User: A site made of helices and a long loop poses a chemical problem: a binder has to cover greasy side chains while satisfying nearby charges and backbone groups. My target is a DNA-binding response regulator from Pseudomonadota, possibly just one domain of it.

Target sequence: MTDTRILIIDDHDLYRSGLRAALNASMPNAKIFEAGSIDEAMRGTADMLDVIVLDIRLPGLNGVEGITPLRKKWPLVPVLMLSSQNDPETVGLALERGAAGFVSKADAADKIVAAINLTLRGQFTASLAGGDAPLLRLTPRQCEVLDLLCQGLTNKLIARRLMLSENTVRVHVQGIFGFLQVTSRSEAIFAARSRGLIG

Starting minibinder: MPRREGLEREPPTFYLVLPEQVDQFLEMLWLRMLFAKPPFSEEERREALASARRRLEEARRRGVESLVKVRRVREGDKSGYEVEVIPLE

Computed backbone of the complex, before any changes:
């Protein structure tokens, strides 16, 4: 059983410390890695990550420009953006670059922790107004999880194959069940095949 | 379905779009299309959205949800989206 591994990229020490404290309180077994810049993150240890939390406002480099190199280093790890502003152009660029979601730094720490959890499930989308129900989606990562699940692999074996924590796989499976509107593994397999989501 | 050979096709994302979410989905799709690197053409981009809108609005009128497959495609610096709408029942 591996713990959830989270990388936080933010150059503001106080904010980063506050977010780490909130994550430790909510997810006491999480392994939290920190970097003050994209360059520092790229030099870091980071053999396995489950989610990257990236501030848009970084010194020298717009954080949106950091999404591409981060995705090259960790191709299947979702990047959740943090921003002090939510203008549509910035949101659009982040999504085009492949960000998994977008959350305001002005939100309370528990809301940011919730967004991280939704991102781990593959179900977070940018909610600019906050009033709309999220669109349910099945991400490419969740399609990989679903395919292996349908081959009979356990969550432990799926986690090893995809270089994810078991907890993250469990969260993906919960998201897959929600997307398929099922409550069991056998139902999920049947629904996935009936809808042409797997071979 | 794809009409171009030699395109790089990214892995797809699937959406479950309820009748009450059609406008929300189309707005999200348009935003992604708007900020893609230069599109193949403006006409092709508008036609892709229009086609998706017609299929989703038909499903909405019937009260059925749709499975929507969205795949980004690229050729050089240009990009576009392949969108397939599959009404569920």
């Amino acid at each position: 059983m591996t713990d959830t591994r989270i990388l936080i990229i933010d150059d503001h020490d106080l904010y980063r410390s506050g977010l780490r404290a909130a994550l430790n309180a909510s997810m006491p077994n999480a392994k939290i890695f920190e970097a003050g810049s994209i360059d520092e993150a790229m030099r870091g240890t980071a053999d396995m990550l489950d989610v990257i939390v990236l501030d848009i406002r970084l010194p020298g480099l717009n954080g949106v420009e950091g999404i591409t190199p981060l995705r090259k280093k960790w191709p299947l790890v979702p990047v959740l953006m943090l921003s002090s502003q939510n203008d549509p152009e910035t949101v659009g660029l982040a999504l085009e670059r492949g960000a998994a979601g977008f959350v305001s730094k002005a939100d309370a720490a528990d809301k940011i922790v919730a967004a991280i959890n939704l991102t781990l499930r593959g179900q977070f989308t940018a909610s600019l107004a906050g009033g709309d129900a999220p669109l349910l989606r099945l991400t490419p990562r969740q399609c990989e999880v679903l395919d292996l699940l349908c081959q009979g692999l356990t969550n432990k074996l799926i986690a090893r194959r995809l270089m994810l924590s078991e907890n993250t796989v469990r969260v993906h499976v919960q998201g897959i069940f929600g997307f398929l509107q099922v409550t069991s593994r056998s139902e999920a397999i049947f629904a996935a095949r009936s809808r042409g989501l797997i071979g | 379905m794809p009409r171009r050979e030699g395109l790089e096709r990214e892995p797809p994302t699937f959406y479950l779009v309820l009748p009450e979410q059609v406008d929300q989905f189309l707005e999200m799709l348009w935003l992604r299309m708007l900020f893609a690197k230069p599109p193949f053409s403006e006409e092709e981009r508008r036609e892709a959205l229009a086609s998706a809108r017609r299929r989703l609005e038909e499903a909405r009128r019937r009260g059925v949800e749709s499975l929507v497959k969205v795949r980004r495609v690229r050729e050089g610096d240009k990009s576009g989206y392949e969108v397939e709408v599959i009404p569920l029942e």

How do they meet?

Advisor: All structures and binding effects here are computed, with nothing measured in an assay. In the binder's first strand, Phe14 and Leu16 form backbone hydrogen bonds with target Leu138 and Leu136. Its first helix lies against target Leu135 and the helix around Gly92, while binder Arg72 forms a salt bridge with target Glu96.

User: Would swapping the starting design for Phe14Tyr + Phe35Tyr improve our hit?

Advisor: Yes, an improvement is predicted, and both mutations carry forward. Binder Tyr14 keeps the backbone bond and the contacts with target Leu138, Cys143 and Leu197, adding Phe179. In the first helix, Tyr35 trades target Leu93 and Glu96 for Pro88. Each ring gains a hydroxyl, which may suit a partly exposed position, but either could be responsible.

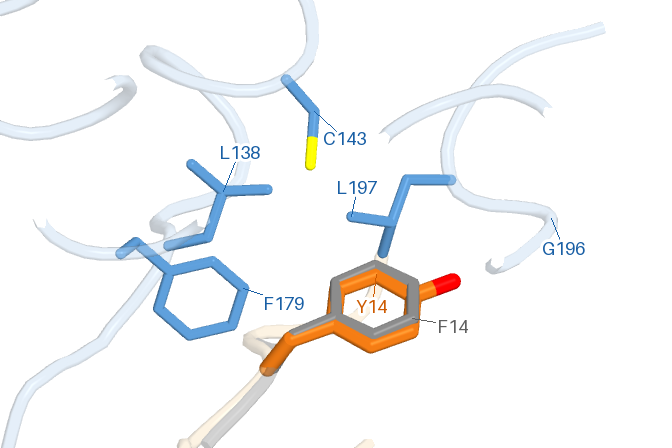
Phe14Tyr near target Leu138, Cys143, Phe179 and Leu197, with the old side chain gray, the new one orange and target residues blue. Each close-up shows one of several predicted models, with close polar atoms joined by dashes; a bond that most other predictions lack is treated as absent in the text.

User: What's the binding verdict on Tyr15Trp + Trp30Arg + Ser79Val?

Advisor: Favorable: predicted binding is stronger, so all three stay. In the first strand, Tyr15 touches only target Arg137, whereas Trp15 also reaches Phe124 and Leu135, plausibly burying more greasy surface. Binder position 30 has no lasting contact either way, and Val79 gives up serine's hydrogen bond to target Glu96. The larger ring is a likely contributor, though it isn't tested alone.

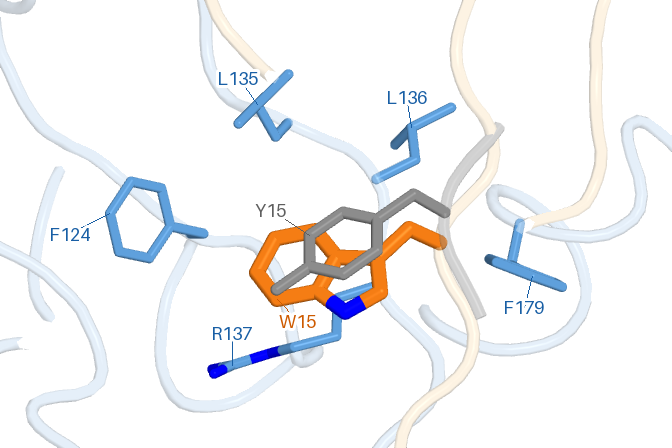
Tyr15Trp beside target Phe124, Leu135 and Arg137.

User: I'm tempted to drop Leu34Glu + Ala36Ser + Arg46Lys. Would I miss a better binder?

Advisor: No, it is predicted to bind about the same, so the best design so far stands. Binder positions 34 and 46 make no stable target contact. In a loop, Ser36 only grazes target Glu96, which alanine rests against, and binder Arg32 loses its hydrogen bond to the target Leu95 backbone.

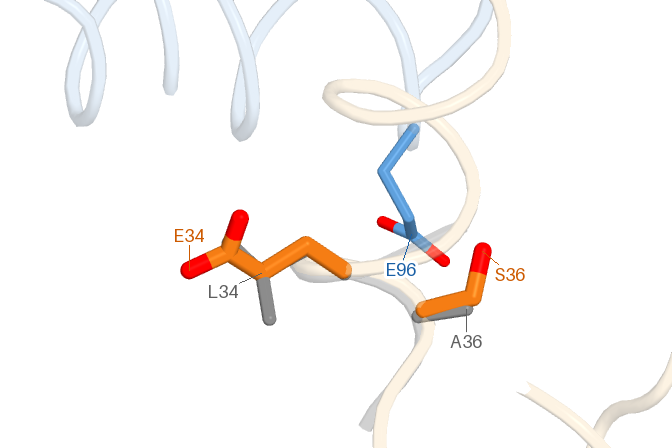
Ala36Ser and Leu34Glu, shown with target Glu96.

User: Would switching to Leu16Ile + Leu88Phe improve things?

Advisor: No, it's modelled as a lateral change and isn't kept. Binder Ile16 preserves the backbone bond and packing with target Leu136 and Phe179, but loses Gln181. Near the binder's end, Phe88 settles against target Arg195, which leucine only brushes. Gains and losses elsewhere may also offset each other.

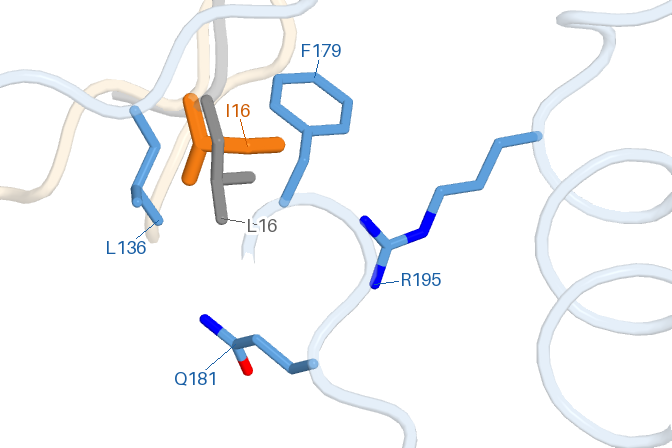
Leu16Ile among target Leu136, Phe179 and Gln181.

User: What's the verdict on Gln21Met + Ala48Lys + Tyr81Asn?

Advisor: Favorable, with stronger computed binding, making this the best design so far. In the first helix, Gln21 hydrogen-bonds to the target Pro134 backbone and touches Leu135. Met21 gives up that bond but covers both Leu135 and Leu136, and binder Leu18 joins it on Leu136, suggesting a small hydrophobic cluster. Binder Lys48 and Asn81 have no lasting target contact, although their contribution can't be excluded.

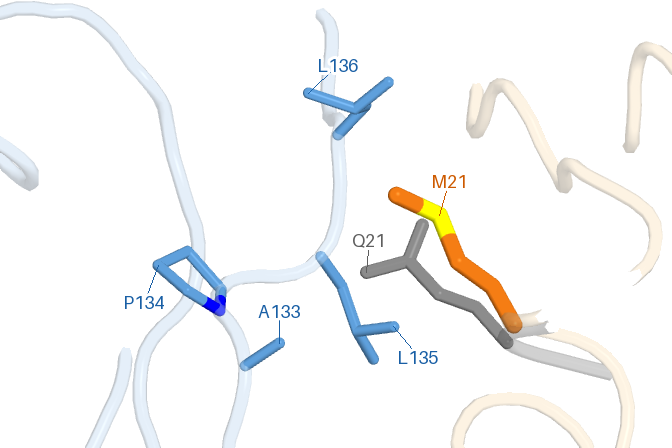
Gln21Met against target Pro134, Leu135 and Leu136.

User: Would dropping Leu16Met + Glu65Gln mean missing a better binder?

Advisor: No, drop it; predicted binding declines sharply. The binder shifts position, and Met16 retains neither leucine's backbone bond to target Leu136 nor its packing with Phe179 and Gln181. Binder loop position 65 loses only a glancing contact with Gln181. Since isoleucine is tolerated at 16, this spot may prefer a branched side chain to a long, flexible one.

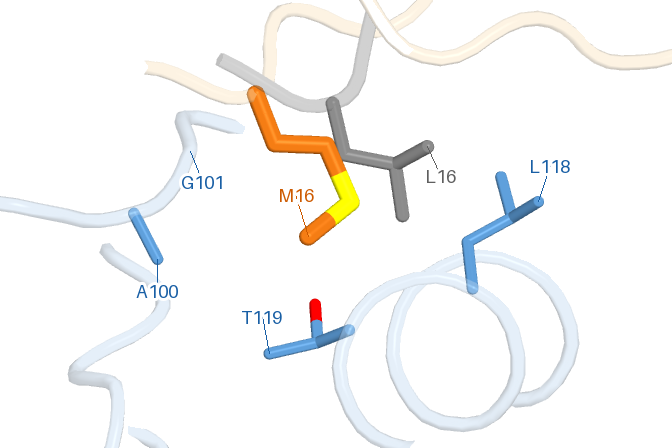
Leu16Met, with the old binder laid onto the new pose, near target Ala100, Gly101, Leu118 and Thr119.

User: Would Trp15Glu + Leu31His + Leu67Trp improve on the best design so far?

Advisor: No, a major setback is predicted, with no reliable placement of the binder. Beforehand, binder Trp15 covers target Phe124, Leu135 and Arg137, Leu31 meets target Pro88 and Val91, and Leu67 in the second strand meets target Phe179 and Leu197. Adding polarity at the first two positions and bulk at the third could disrupt all these patches.

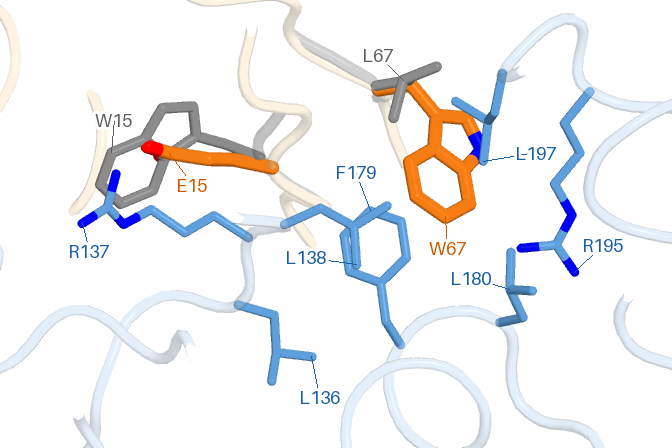
Trp15Glu and Leu67Trp near target Arg137, Phe179 and Leu197.

User: How does binding fare with Leu18Ile + Leu31Ile?

Advisor: Unfavorably: it is expected to weaken. In a binder loop, Ile18 loses leucine's contact with target Leu136. In the first helix, Ile31 keeps target Val91 but trades Pro88 for Leu95, which binder Met28 lets go. Leucine and isoleucine are isomers, so the cost probably comes from shape, with the branch now closer to the backbone.

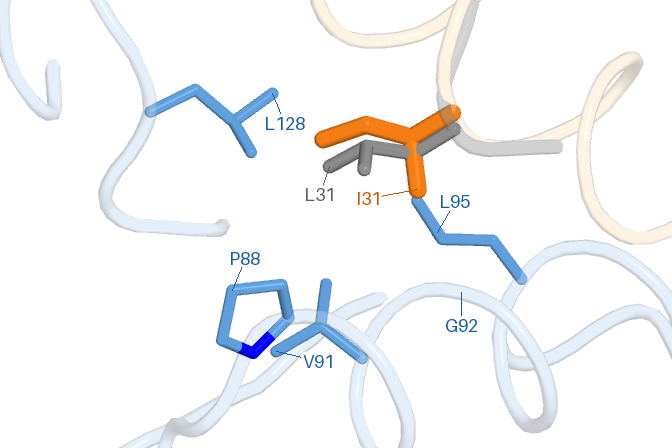
Leu31Ile facing target Pro88, Val91 and Leu95.

User: If I skip Trp15Tyr + Leu18Phe + Met28Phe, do I lose a better binder?

Advisor: No, skip it; modelled binding falls steeply. Binder Tyr15 retains only target Arg137, surrendering Phe124 and Leu135, which fits the earlier case for tryptophan. Phe18 keeps target Leu136 and adds Gln181, while Phe28 in the first helix exchanges target Leu128 for Leu135. Rigid rings may fit these two spots less well, but this round can't separate the effects.

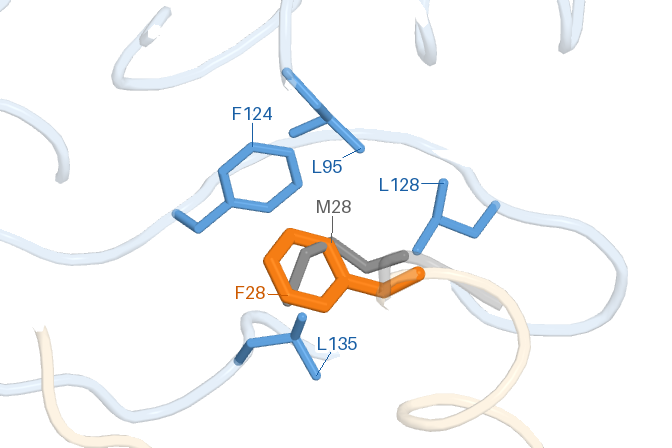
Met28Phe among target Leu95, Phe124, Leu128 and Leu135.

User: Would moving to Met21Gln + Arg32Leu + Ala36Pro improve our hit?

Advisor: No, it's a predicted setback. Binder Gln21 regains its hydrogen bond to target Pro134, but both it and binder Leu18 lose Leu136, again suggesting that the hydrophobic cluster is worth more. Leu32 touches target Leu95 just as arginine does, while Pro36 loses alanine's contact with target Glu96 and may constrain the binder's loop.

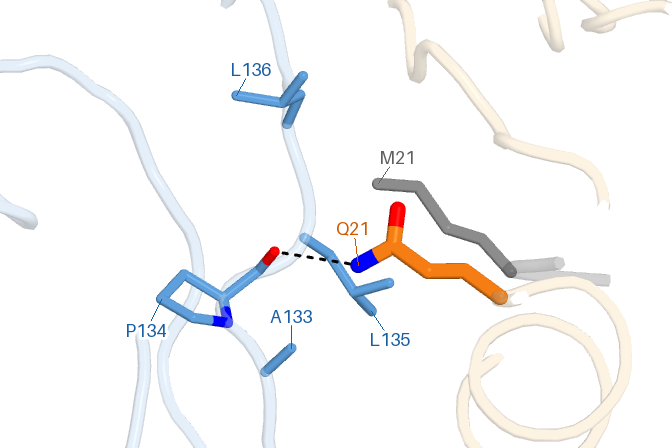
Met21Gln beside target Pro134, Leu135 and Leu136.

User: What's the call on Pro11Ala + Gln24Met + Leu31Met?

Advisor: Unfavorable: computed binding is weaker. Binder loop residue Ala11 still meets target Pro140. In the first helix, Met24 trades target Gly130 for Leu128 and Ala133, and Met31 adds target Gly92. However, binder Tyr14, Leu18 and Ala36 lose packing against target Leu138, Leu136 and Glu96, respectively. The local gains may come at the expense of the overall fit.

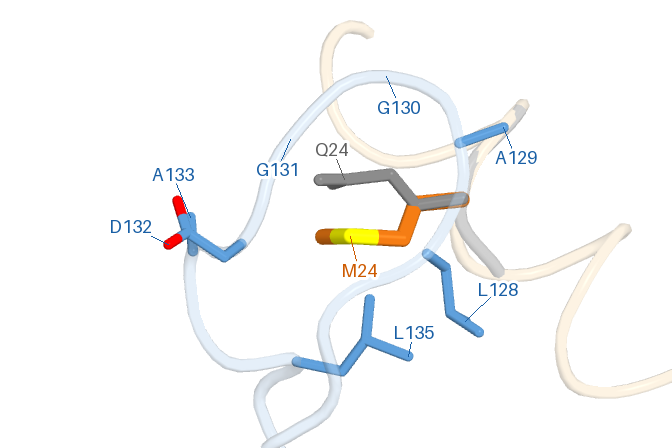
Gln24Met along the target loop, including Leu128, Gly131, Ala133 and Leu135.

User: Would leaving out Leu31Phe + Arg32Asn cost me a better binder?

Advisor: No, leave it out; binding is predicted to be far weaker. Binder Phe31 keeps target Pro88 but loses Val91, and the shorter Asn32 only skims target Leu95, where arginine lies snugly. Binder Leu18, Glu27 and Tyr35 also lose contacts, so the helix may sit less well.

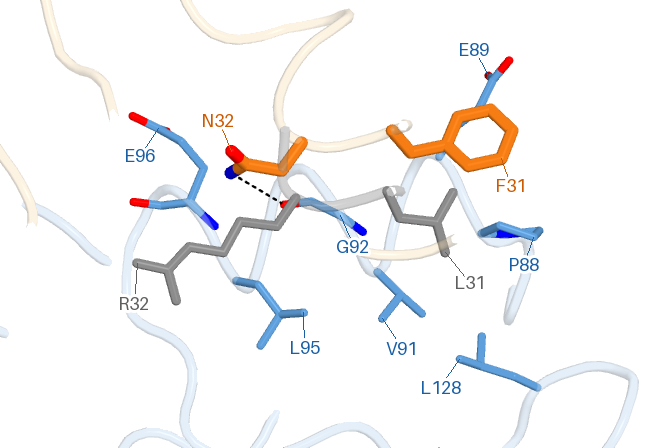
Leu31Phe and Arg32Asn opposite target Pro88, Val91 and Leu95.

User: Would Gln24Thr + Tyr35Arg + Arg72Ala be an upgrade?

Advisor: No, the prediction is a large setback, and the complex is too uncertain to read new contacts. In the best design so far, Gln24 lies along target Gly130, Gly131 and Leu135, Tyr35 covers target Pro88, Glu89, Gly92 and Leu93, and Arg72 pairs with target Glu96. Alanine can't form that salt bridge, and losing the flat ring over glycine may hurt too.

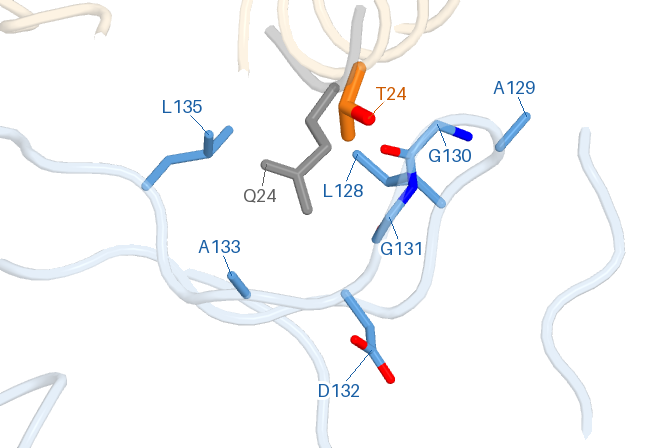
Gln24Thr, with the variant laid onto the earlier design's pose, near target Gly130, Gly131 and Leu135.

User: What's the binding verdict on Thr13Trp + Leu18Met + Met21Leu?

Advisor: Unfavorable, with much weaker modelled binding. In the first strand, Trp13 reaches beyond target Arg137 to Thr139 and Pro140, but neighboring Tyr14 loses its packing with target Leu138. Binder Met18 and Leu21 both lose target Leu136. Being hydrophobic is apparently not enough for that cluster, where reach and shape seem to matter.

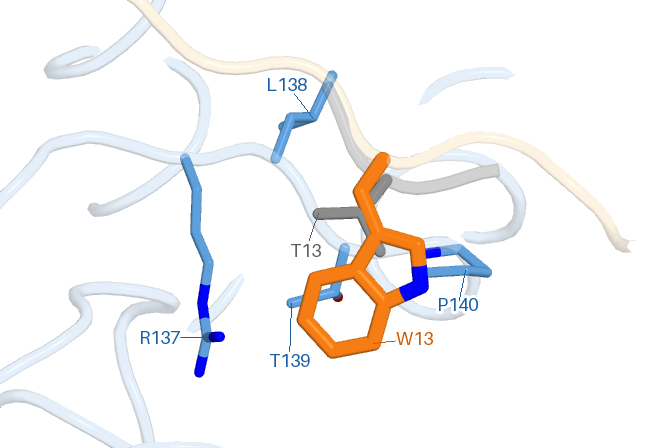
Thr13Trp alongside target Arg137, Leu138, Thr139 and Pro140.

User: Suppose I discard Pro11Thr + Met28Gly + Arg72Leu. Am I missing a better binder?

Advisor: No, discard it; expected binding drops greatly, and no trustworthy arrangement emerges. Gly28 removes the binder side chain that spans target Leu95, Phe124 and Leu128, and glycine tends to destabilize helices. Leu72 can't pair with the charge on target Glu96, and Thr11 replaces the ring resting on target Pro140. Any of these could contribute.

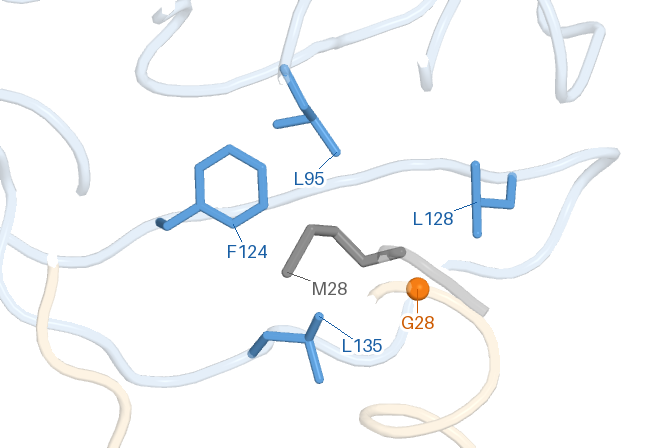
Met28Gly with target Leu95, Phe124, Leu128 and Leu135.

User: Would adopting Glu27Ala + Leu31Tyr + Arg32Leu improve the design?

Advisor: No, it's predicted to be a severe setback. Binder Tyr31 adds target Leu95 and Leu128, Leu32 keeps Leu95, and Ala27 nearly loses target Ala129. Meanwhile, binder Tyr35 loses target Glu89 and Gly92, and Leu18 loses target Leu136. The larger ring might displace its neighbors, though the contacts don't clearly explain so large a decline.

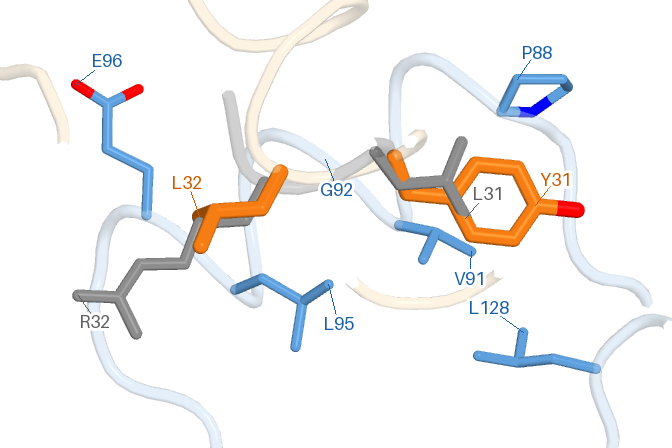
Leu31Tyr and Arg32Leu near target Pro88, Val91, Leu95 and Leu128.

User: How does Thr13Tyr + Tyr14Phe + Glu27Gly come out?

Advisor: Unfavorably: predicted binding is far weaker, and the binder's position is unresolved. Beforehand, binder Thr13 touches target Arg137, Tyr14 pairs with target Leu138, and Glu27 meets target Ala129. Phe14 makes that same pairing in the starting design, so bulk at 13 or glycine in the helix seems the likelier cause.

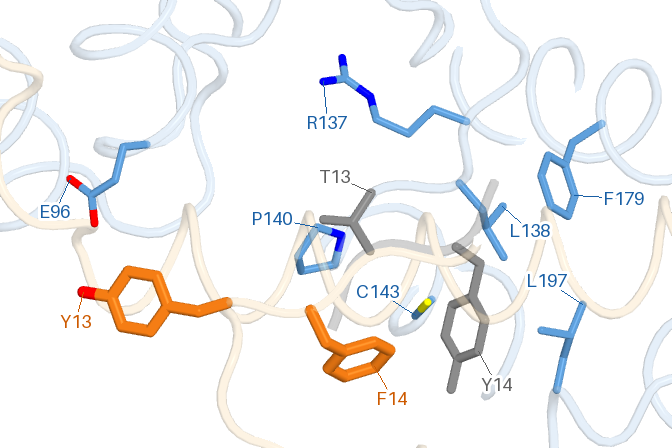
Tyr14Phe and Thr13Tyr, with the variant laid onto the earlier design's pose, near target Arg137, Leu138, Pro140 and Cys143.

User: Which design is best overall?

Advisor: The one from round five, carrying Phe14Tyr + Tyr15Trp + Gln21Met + Trp30Arg + Phe35Tyr + Ala48Lys + Ser79Val + Tyr81Asn. It is predicted to bind far better than the start, with a confidently modelled interface.

Final sequence: MPRREGLEREPPTYWLVLPEMVDQFLEMLRLRMLYAKPPFSEEERREKLASARRRLEEARRRGVESLVKVRRVREGDKVGNEVEVIPLE

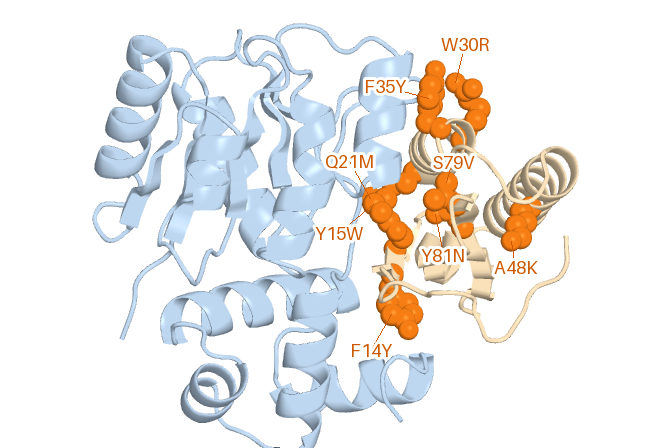
The whole final complex, with the target pale blue, the binder pale orange and side chains that differ from the start as orange spheres.

User: So what does this target want from a binder?

Advisor: The predictions favor a strand that pairs with the target backbone at Leu136 and Leu138, carrying tyrosine at 14, tryptophan at 15 and a branched leucine or isoleucine at 16. Binder Leu18 and Met21 then cover target Leu136. Along the binder's helix, they favor Gln24 and Glu27 against the target loop, Met28 and Leu31 on the hydrophobic patches, Arg32 beside target Leu95 and Tyr35 over target Gly92. Binder Arg72 supplies a positive charge for target Glu96.

They disfavor combinations that put glycine in that helix, place large rings at 13, remove Arg72, or replace Trp15, Leu18 or Leu31. Because the mutations come in groups, each individual preference is an inference. Above all, avoid gaining contacts at one position while loosening the fit elsewhere.